Interviewer: The target is L-fucose mutarotase from unclassified Acidobacteriota: MTRSVLTMDLKDDPAVIAAYRDHHKRVWPEVLQSLRRAGIRQMEIYLLERRLVMVVETDGIDFRHAFAAHVSSHPRVAEWESLMKSMQAPPPGGSDGGWWTEMQPIFQLEVVDEPITETAPRR

The starting binder is a nanobody, numbered sequentially along its chain: EVQLVESGGGVVQPGGSLRLSCAASGFISEYDGFHWVRQAPGKGPEWVSSIIWYNGSTLYADSVKGRFTISRDNSKNTLYLQMNSLRPEDTALYYCARTKVTLTKSGFDYGIFDYSSQGTLVTVSS

Predicted structure:
Amino acid sequence: MTRSVLTMDLKDDPAVIAAYRDHHKRVWPEVLQSLRRAGIRQMEIYLLERRLVMVVETDGIDFRHAFAAHVSSHPRVAEWESLMKSMQAPPPGGSDGGWWTEMQPIFQLEVVDEPITETAPRR
Amino acid sequence: EVQLVESGGGVVQPGGSLRLSCAASGFISEYDGFHWVRQAPGKGPEWVSSIIWYNGSTLYADSVKGRFTISRDNSKNTLYLQMNSLRPEDTALYYCARTKVTLTKSGFDYGIFDYSSQGTLVTVSS
Repeated sequence: MTRSVLTMDLKDDPAVIAAYRDHHKRVWPEVLQSLRRAGIRQMEIYLLERRLVMVVETDGIDFRHAFAAHVSSHPRVAEWESLMKSMQAPPPGGSDGGWWTEMQPIFQLEVVDEPITETAPRR
Repeated sequence: EVQLVESGGGVVQPGGSLRLSCAASGFISEYDGFHWVRQAPGKGPEWVSSIIWYNGSTLYADSVKGRFTISRDNSKNTLYLQMNSLRPEDTALYYCARTKVTLTKSGFDYGIFDYSSQGTLVTVSS
């Protein structure tokens, strides 16, 4: 499993933010089916004010390649992405008109299932 | 930059077959998707089938599954739609369309920006 964390902003307009939330209550079936076929195993989107964070897991492939295949798989998926793009704005460090900006990991606590030994697992 | 020209429409009896072609000119990128879309008289556009260019992965609308087959010939940059067991409700103007997908440093760009300009008419009637 390969995990990616990405960020994006919404346009700073309460109506846009509300609409974005509403669209994600019933994501179009074609979009959901295409995400699964592209090898995206998990996808979560979090919102704080206008800031979005996406956490995604793929089956050992780069998320950008999986998503490219997803977008090209069906015109309704491309339509959905254009709709999402109409509500989005670049985050700090993002490009105007760009896709989600990948965040770099700076810390990860590893939890290991091993017997207690003289050496402790790293944390 | 990519132009799409479709052909192969005509009049056919119910249960008959037709094969549509869509010739693409210009550069085709690895993740480009190609689509057949139809518009029946007095109705809005309806998606029929799609194929991802490089790997041939396909999708079909439920209304055409088992009857229609989308395919491509990379050597001729040509998209096909084999339509079998045609029904009167398949009567429509058929267009091909392209979703361009380009990977960039910050993500990718995409959109449906090429439609064939004329469409090719398929009429299924007895």

Designer: Every structure and binding effect here is computed rather than measured.

Interviewer: The first step is V101I, at a binder valine that rests against target A68 and V71. What happens?

Designer: Predicted binding is weaker than for the starting design, which remains the baseline. The variant has no reliable pose, so I can only infer that the extra methyl group lacks room against this target helix.

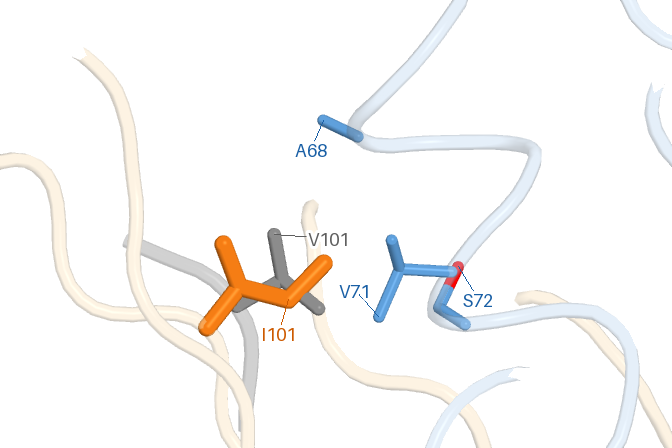
V101I is shown near target A68, V71 and S72, with the old side chain gray, the new one orange and target residues blue. Only one of the repeated predictions is pictured each time, with dashes for its possible hydrogen bonds; the text follows the consensus of the predictions, so the two can differ.

Interviewer: What about L103H with S106I? The leucine lies against target R64 and H65, while the serine grazes target S95 and W100.

Designer: The pair gives a predicted loss. The binder's placement becomes uncertain, leaving no contacts to show which replacement is responsible.

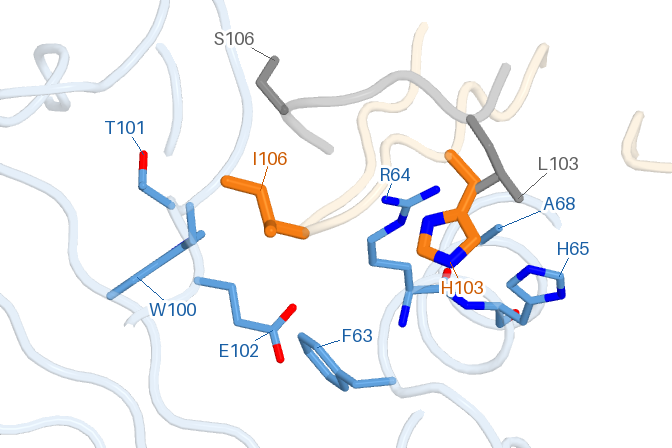
L103H and S106I are shown with target R64, H65, W100 and their neighbors.

Interviewer: Next come F108W and Y110F. Binder F108 meets target F67, V71 and W99. Binder Y110 touches target V71 and E81, hydrogen bonding to the glutamate's side chain and backbone.

Designer: Computed binding goes down sharply, and no dependable pose emerges. The bulkier tryptophan may not fit, or the missing hydroxyl may matter, but this step cannot separate the two.

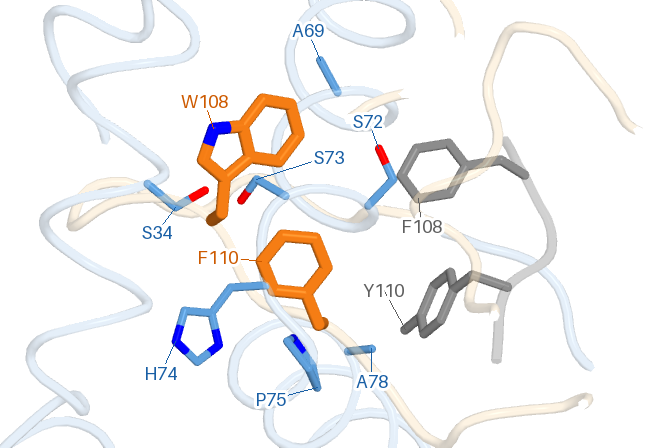
F108W and Y110F are shown with target S72, S73, H74 and P75, among others.

Interviewer: And H35T with S106H? Binder H35 sits against target H74 and P75, and the serine again just brushes target S95 and W100.

Designer: The predicted effect is negative, with no trustworthy new contacts. Threonine may be too short to cover the target's histidine and proline rings, though S106H could also contribute.

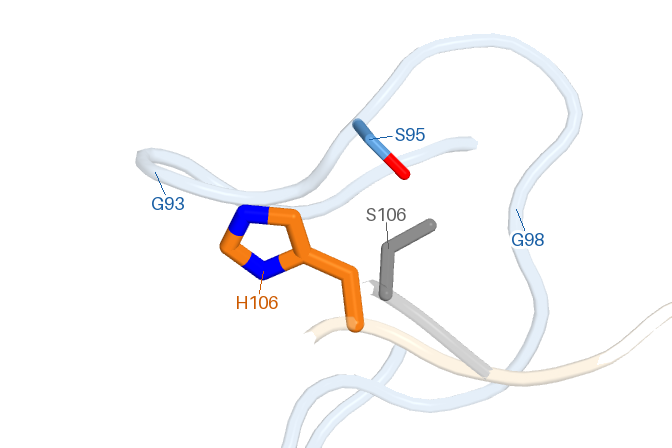
S106H is shown near target G93, S95 and G98.

Interviewer: How do I52W and D109T fare? The isoleucine contacts target A69 and S73, and the aspartate skims target K85 and G97.

Designer: That variant is inferior by the score, and its pose is unresolved. Tryptophan might crowd the helix surface that isoleucine fits, but the lost aspartate charge is another possible cause.

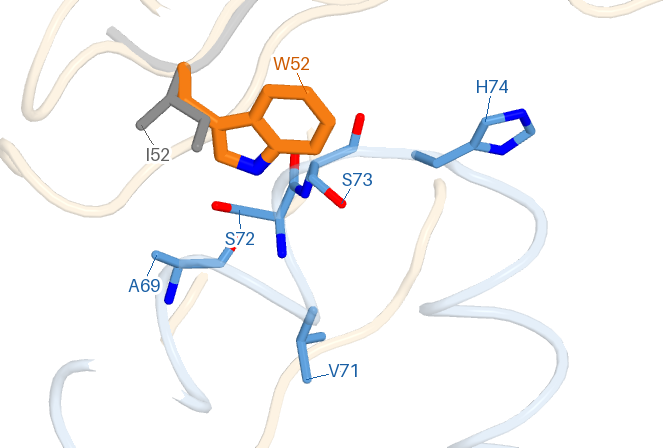
I52W is shown beside target A69, S72 and S73.

Interviewer: Now L103H comes alone, replacing the leucine that leans on target R64 and H65.

Designer: Predicted binding is weaker, so this replacement is unfavorable even without S106I. There is no firm pose to inspect. Plausibly, leucine suits the hydrocarbon stretch of the target arginine better than a polar ring does.

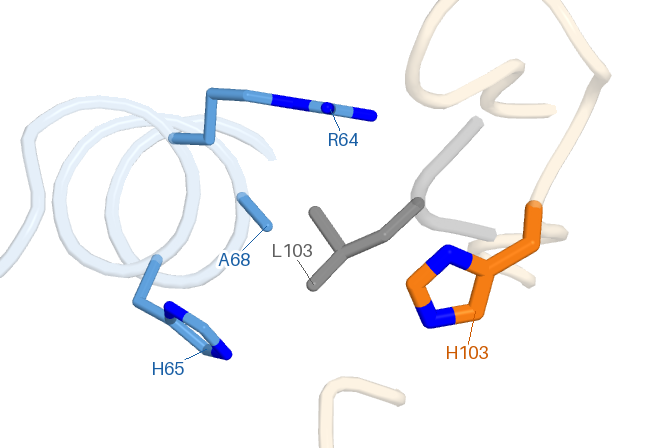
L103H is shown with target R64, H65 and A68.

Interviewer: What of S106T plus F108E? The serine is at the edge of target S95 and W100, and the phenylalanine covers target F67, V71 and W99.

Designer: Computed binding is about unchanged, and the baseline stays. Binder T106 makes no lasting contact, E108 only grazes target G98 and W99, and binder Y110 loses its hydrogen bonds to target E81. This suggests that neither the ring at 108 nor those bonds are essential.

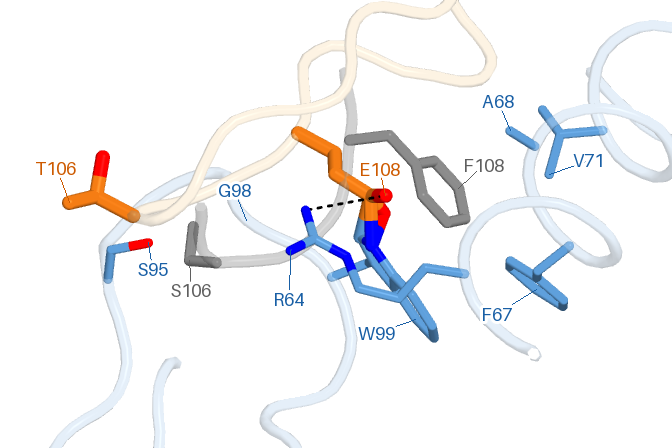
S106T and F108E are shown with target F67, V71, S95, G98 and W99.

Interviewer: The next step pairs T104D with Y110F. The threonine's backbone hydrogen bonds to target R64, while the tyrosine touches target V71 and bonds to E81.

Designer: This is a predicted gain, and both replacements enter the baseline. Binder D104 keeps the backbone bond, and its negative charge may suit the arginine. Binder F110 gives up the hydrogen bonds but lies against target V71, E81, S82 and K85, so broader packing may compensate. Neither replacement is isolated, though the result hints that F108W was behind the earlier sharp drop.

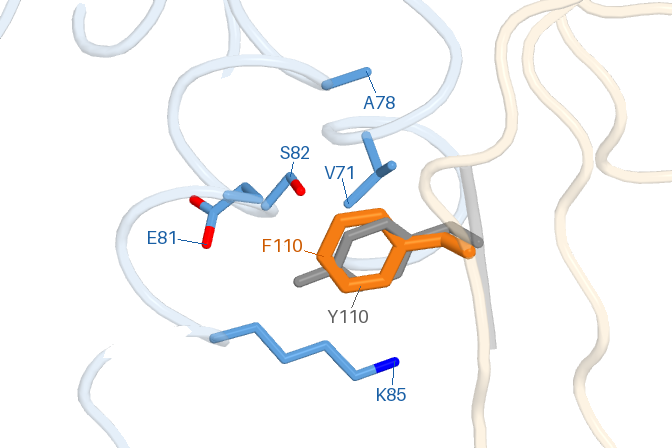
Y110F is shown with target V71, A78, E81, S82 and K85.

Interviewer: What does N55L do, at a binder asparagine with no consistent target contact?

Designer: Predicted binding is much stronger, making this the new baseline. The leucine only brushes target A69, which hardly explains so large an effect. A nonpolar side chain may suit the rim of this helix patch, or it may help settle the binder's loop.

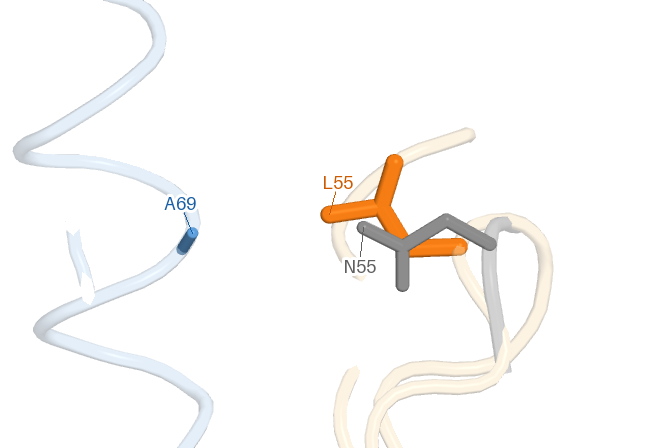
N55L is shown next to target A69.

Interviewer: Then come L59F and F113Y. In this baseline, the leucine rests on target R37 and the phenylalanine on target P75.

Designer: They bring a large predicted loss and are dropped. Binder F59 touches target R37 and S73, and binder Y113 still meets target P75, but binder I52 loses its contact with target S73. The new ring at 59 may displace that isoleucine, or the added hydroxyl at 113 may be poorly accommodated.

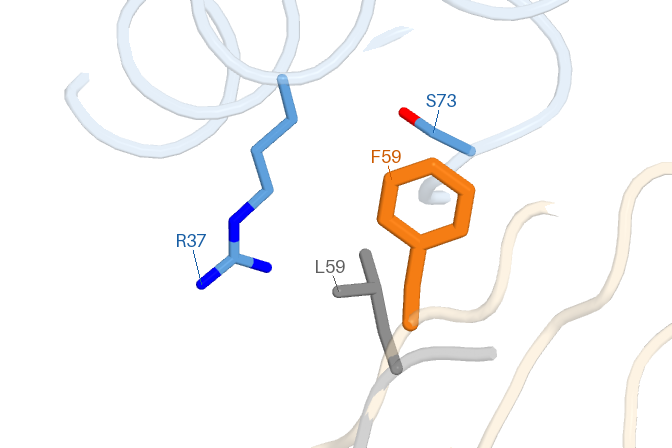
L59F is shown with target R37 and S73.

Interviewer: And F108G alone? That binder ring now lies against target F67, A68 and W99.

Designer: The predicted effect is roughly neutral, so the baseline keeps phenylalanine. The glycine's backbone hydrogen bonds to target W99, which may offset the lost packing.

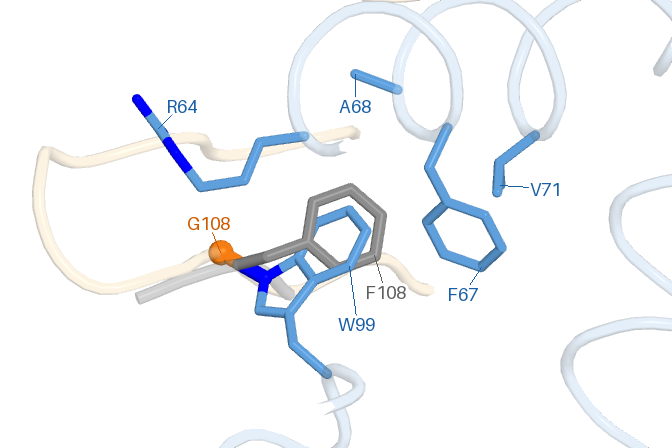
F108G is shown near target F67, A68, V71 and W99.

Interviewer: What about Y31T? This tyrosine nestles against target H65, A68 and A69, with a hydrogen bond to H65 and another from its backbone to target S72.

Designer: Computed binding goes far down, and tyrosine stays. The variant cannot be placed reliably. Threonine probably cannot span the helix face or bring its hydroxyl within reach of target H65.

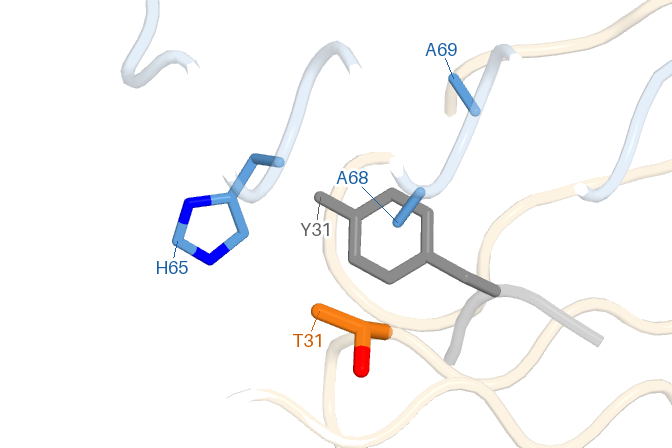
Y31T is shown with target H65, A68 and A69.

Interviewer: Next is S57N with K105S. The serine has no stable partner on the target, and the lysine just reaches target R64.

Designer: The predicted effect is strongly negative, so neither is kept. Binder N57 grazes target R37, while binder S105 makes no persistent contact. Elsewhere, binder Y31 loses target A69, binder L103 loses target H65, and binder D109 loses a salt bridge to target K85. The loops may shift, but the cause is unclear.

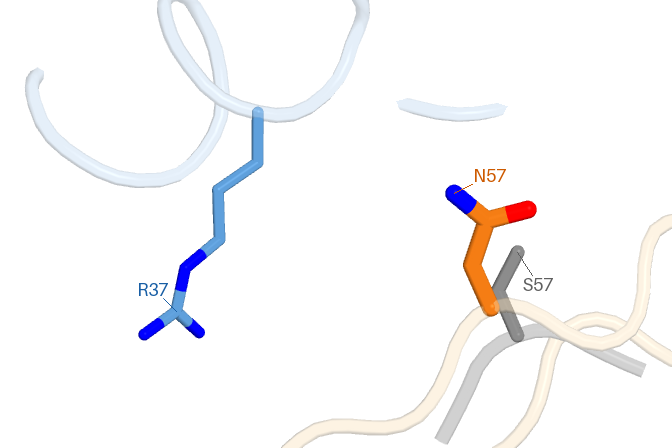
S57N is shown beside target R37.

Interviewer: F108G returns, with D114M. The phenylalanine contacts target F67, A68 and W99, and the aspartate has no regular target contact.

Designer: Computed binding goes up, and both join the baseline. Binder M114 settles against target A78, while binder G108 skims target S95, D96 and G98. Binder S50 gains a hydrogen bond to the backbone of target S73, and binder V101 and L103 gain contacts with target V71 and W99, respectively.

Since F108G alone is neutral, D114M likely supplies the gain, at least alongside glycine, perhaps by trading a charge for nonpolar packing. The contacts lost elsewhere in the previous step vanish here too, so they alone cannot explain that drop.

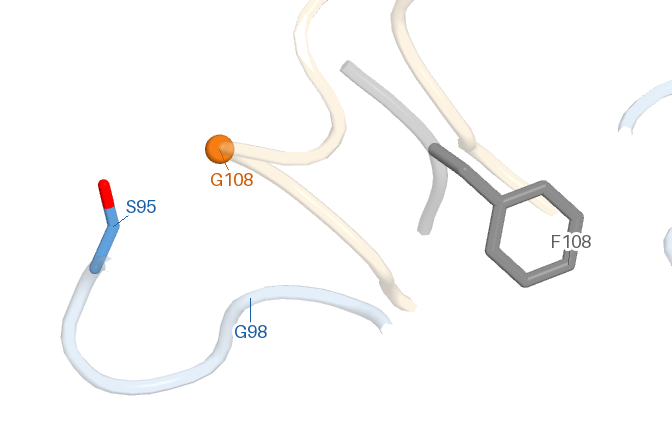
F108G is shown with target S95 and G98.

Interviewer: What follows from G108T, where the glycine lightly touches target S95, D96 and G98?

Designer: Predicted binding holds about level, and glycine stays. Threonine rests against target S95 with no clear benefit, consistent with a fairly tolerant position.

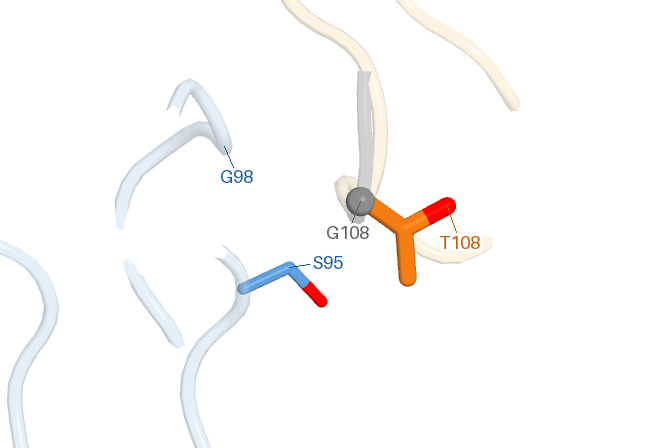
G108T is shown near target S95 and G98.

Interviewer: Which design is best overall?

Designer: The one carrying N55L, T104D, F108G, Y110F and D114M. It is far superior to the start by the score, and its interface is modelled with confidence: EVQLVESGGGVVQPGGSLRLSCAASGFISEYDGFHWVRQAPGKGPEWVSSIIWYLGSTLYADSVKGRFTISRDNSKNTLYLQMNSLRPEDTALYYCARTKVTLDKSGGDFGIFMYSSQGTLVTVSS

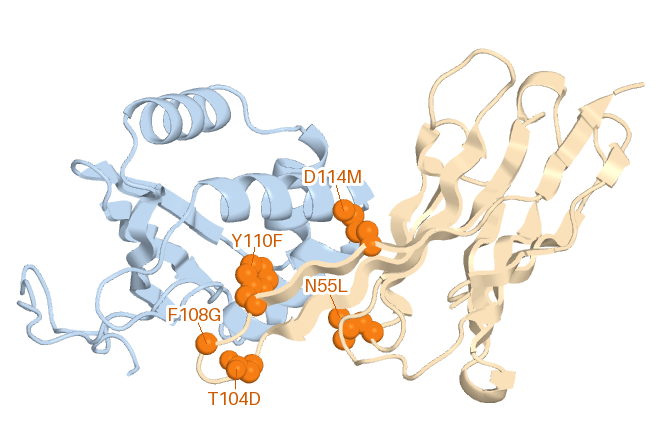
The whole final complex is shown with the target pale blue, the binder pale orange and side chains that differ from the start as orange spheres.

Interviewer: What does this target want from a binder?

Designer: The predictions favor close, largely nonpolar coverage of its helices. They favor tyrosine at binder 31 against target H65 and A68, valine at 101 against target A68 and V71, and leucine at 103 against target R64 and W99. The rings of binder H35 and W47 cover target H74 and P75, while aliphatic binder I52 and L59 meet target A69 and R37, respectively, though none of these is varied alone.

They also favor hydrophobic side chains at binder 55 and 114, and aspartate at 104 together with phenylalanine at 110, whose ring ends up among target F67, E81, K85 and W99. The binder's backbone adds hydrogen bonds, from 104 and 105 to target R64, from 107 to target W99, and from 110 to target K85 and G97. Binder 108 needs no ring.

The predictions disfavor threonine at binder 31, isoleucine at 101 and histidine at 103. On the less certain evidence of paired replacements, they also argue against bulkier aromatics at 52, 59 and 108, and against combining S57N with K105S.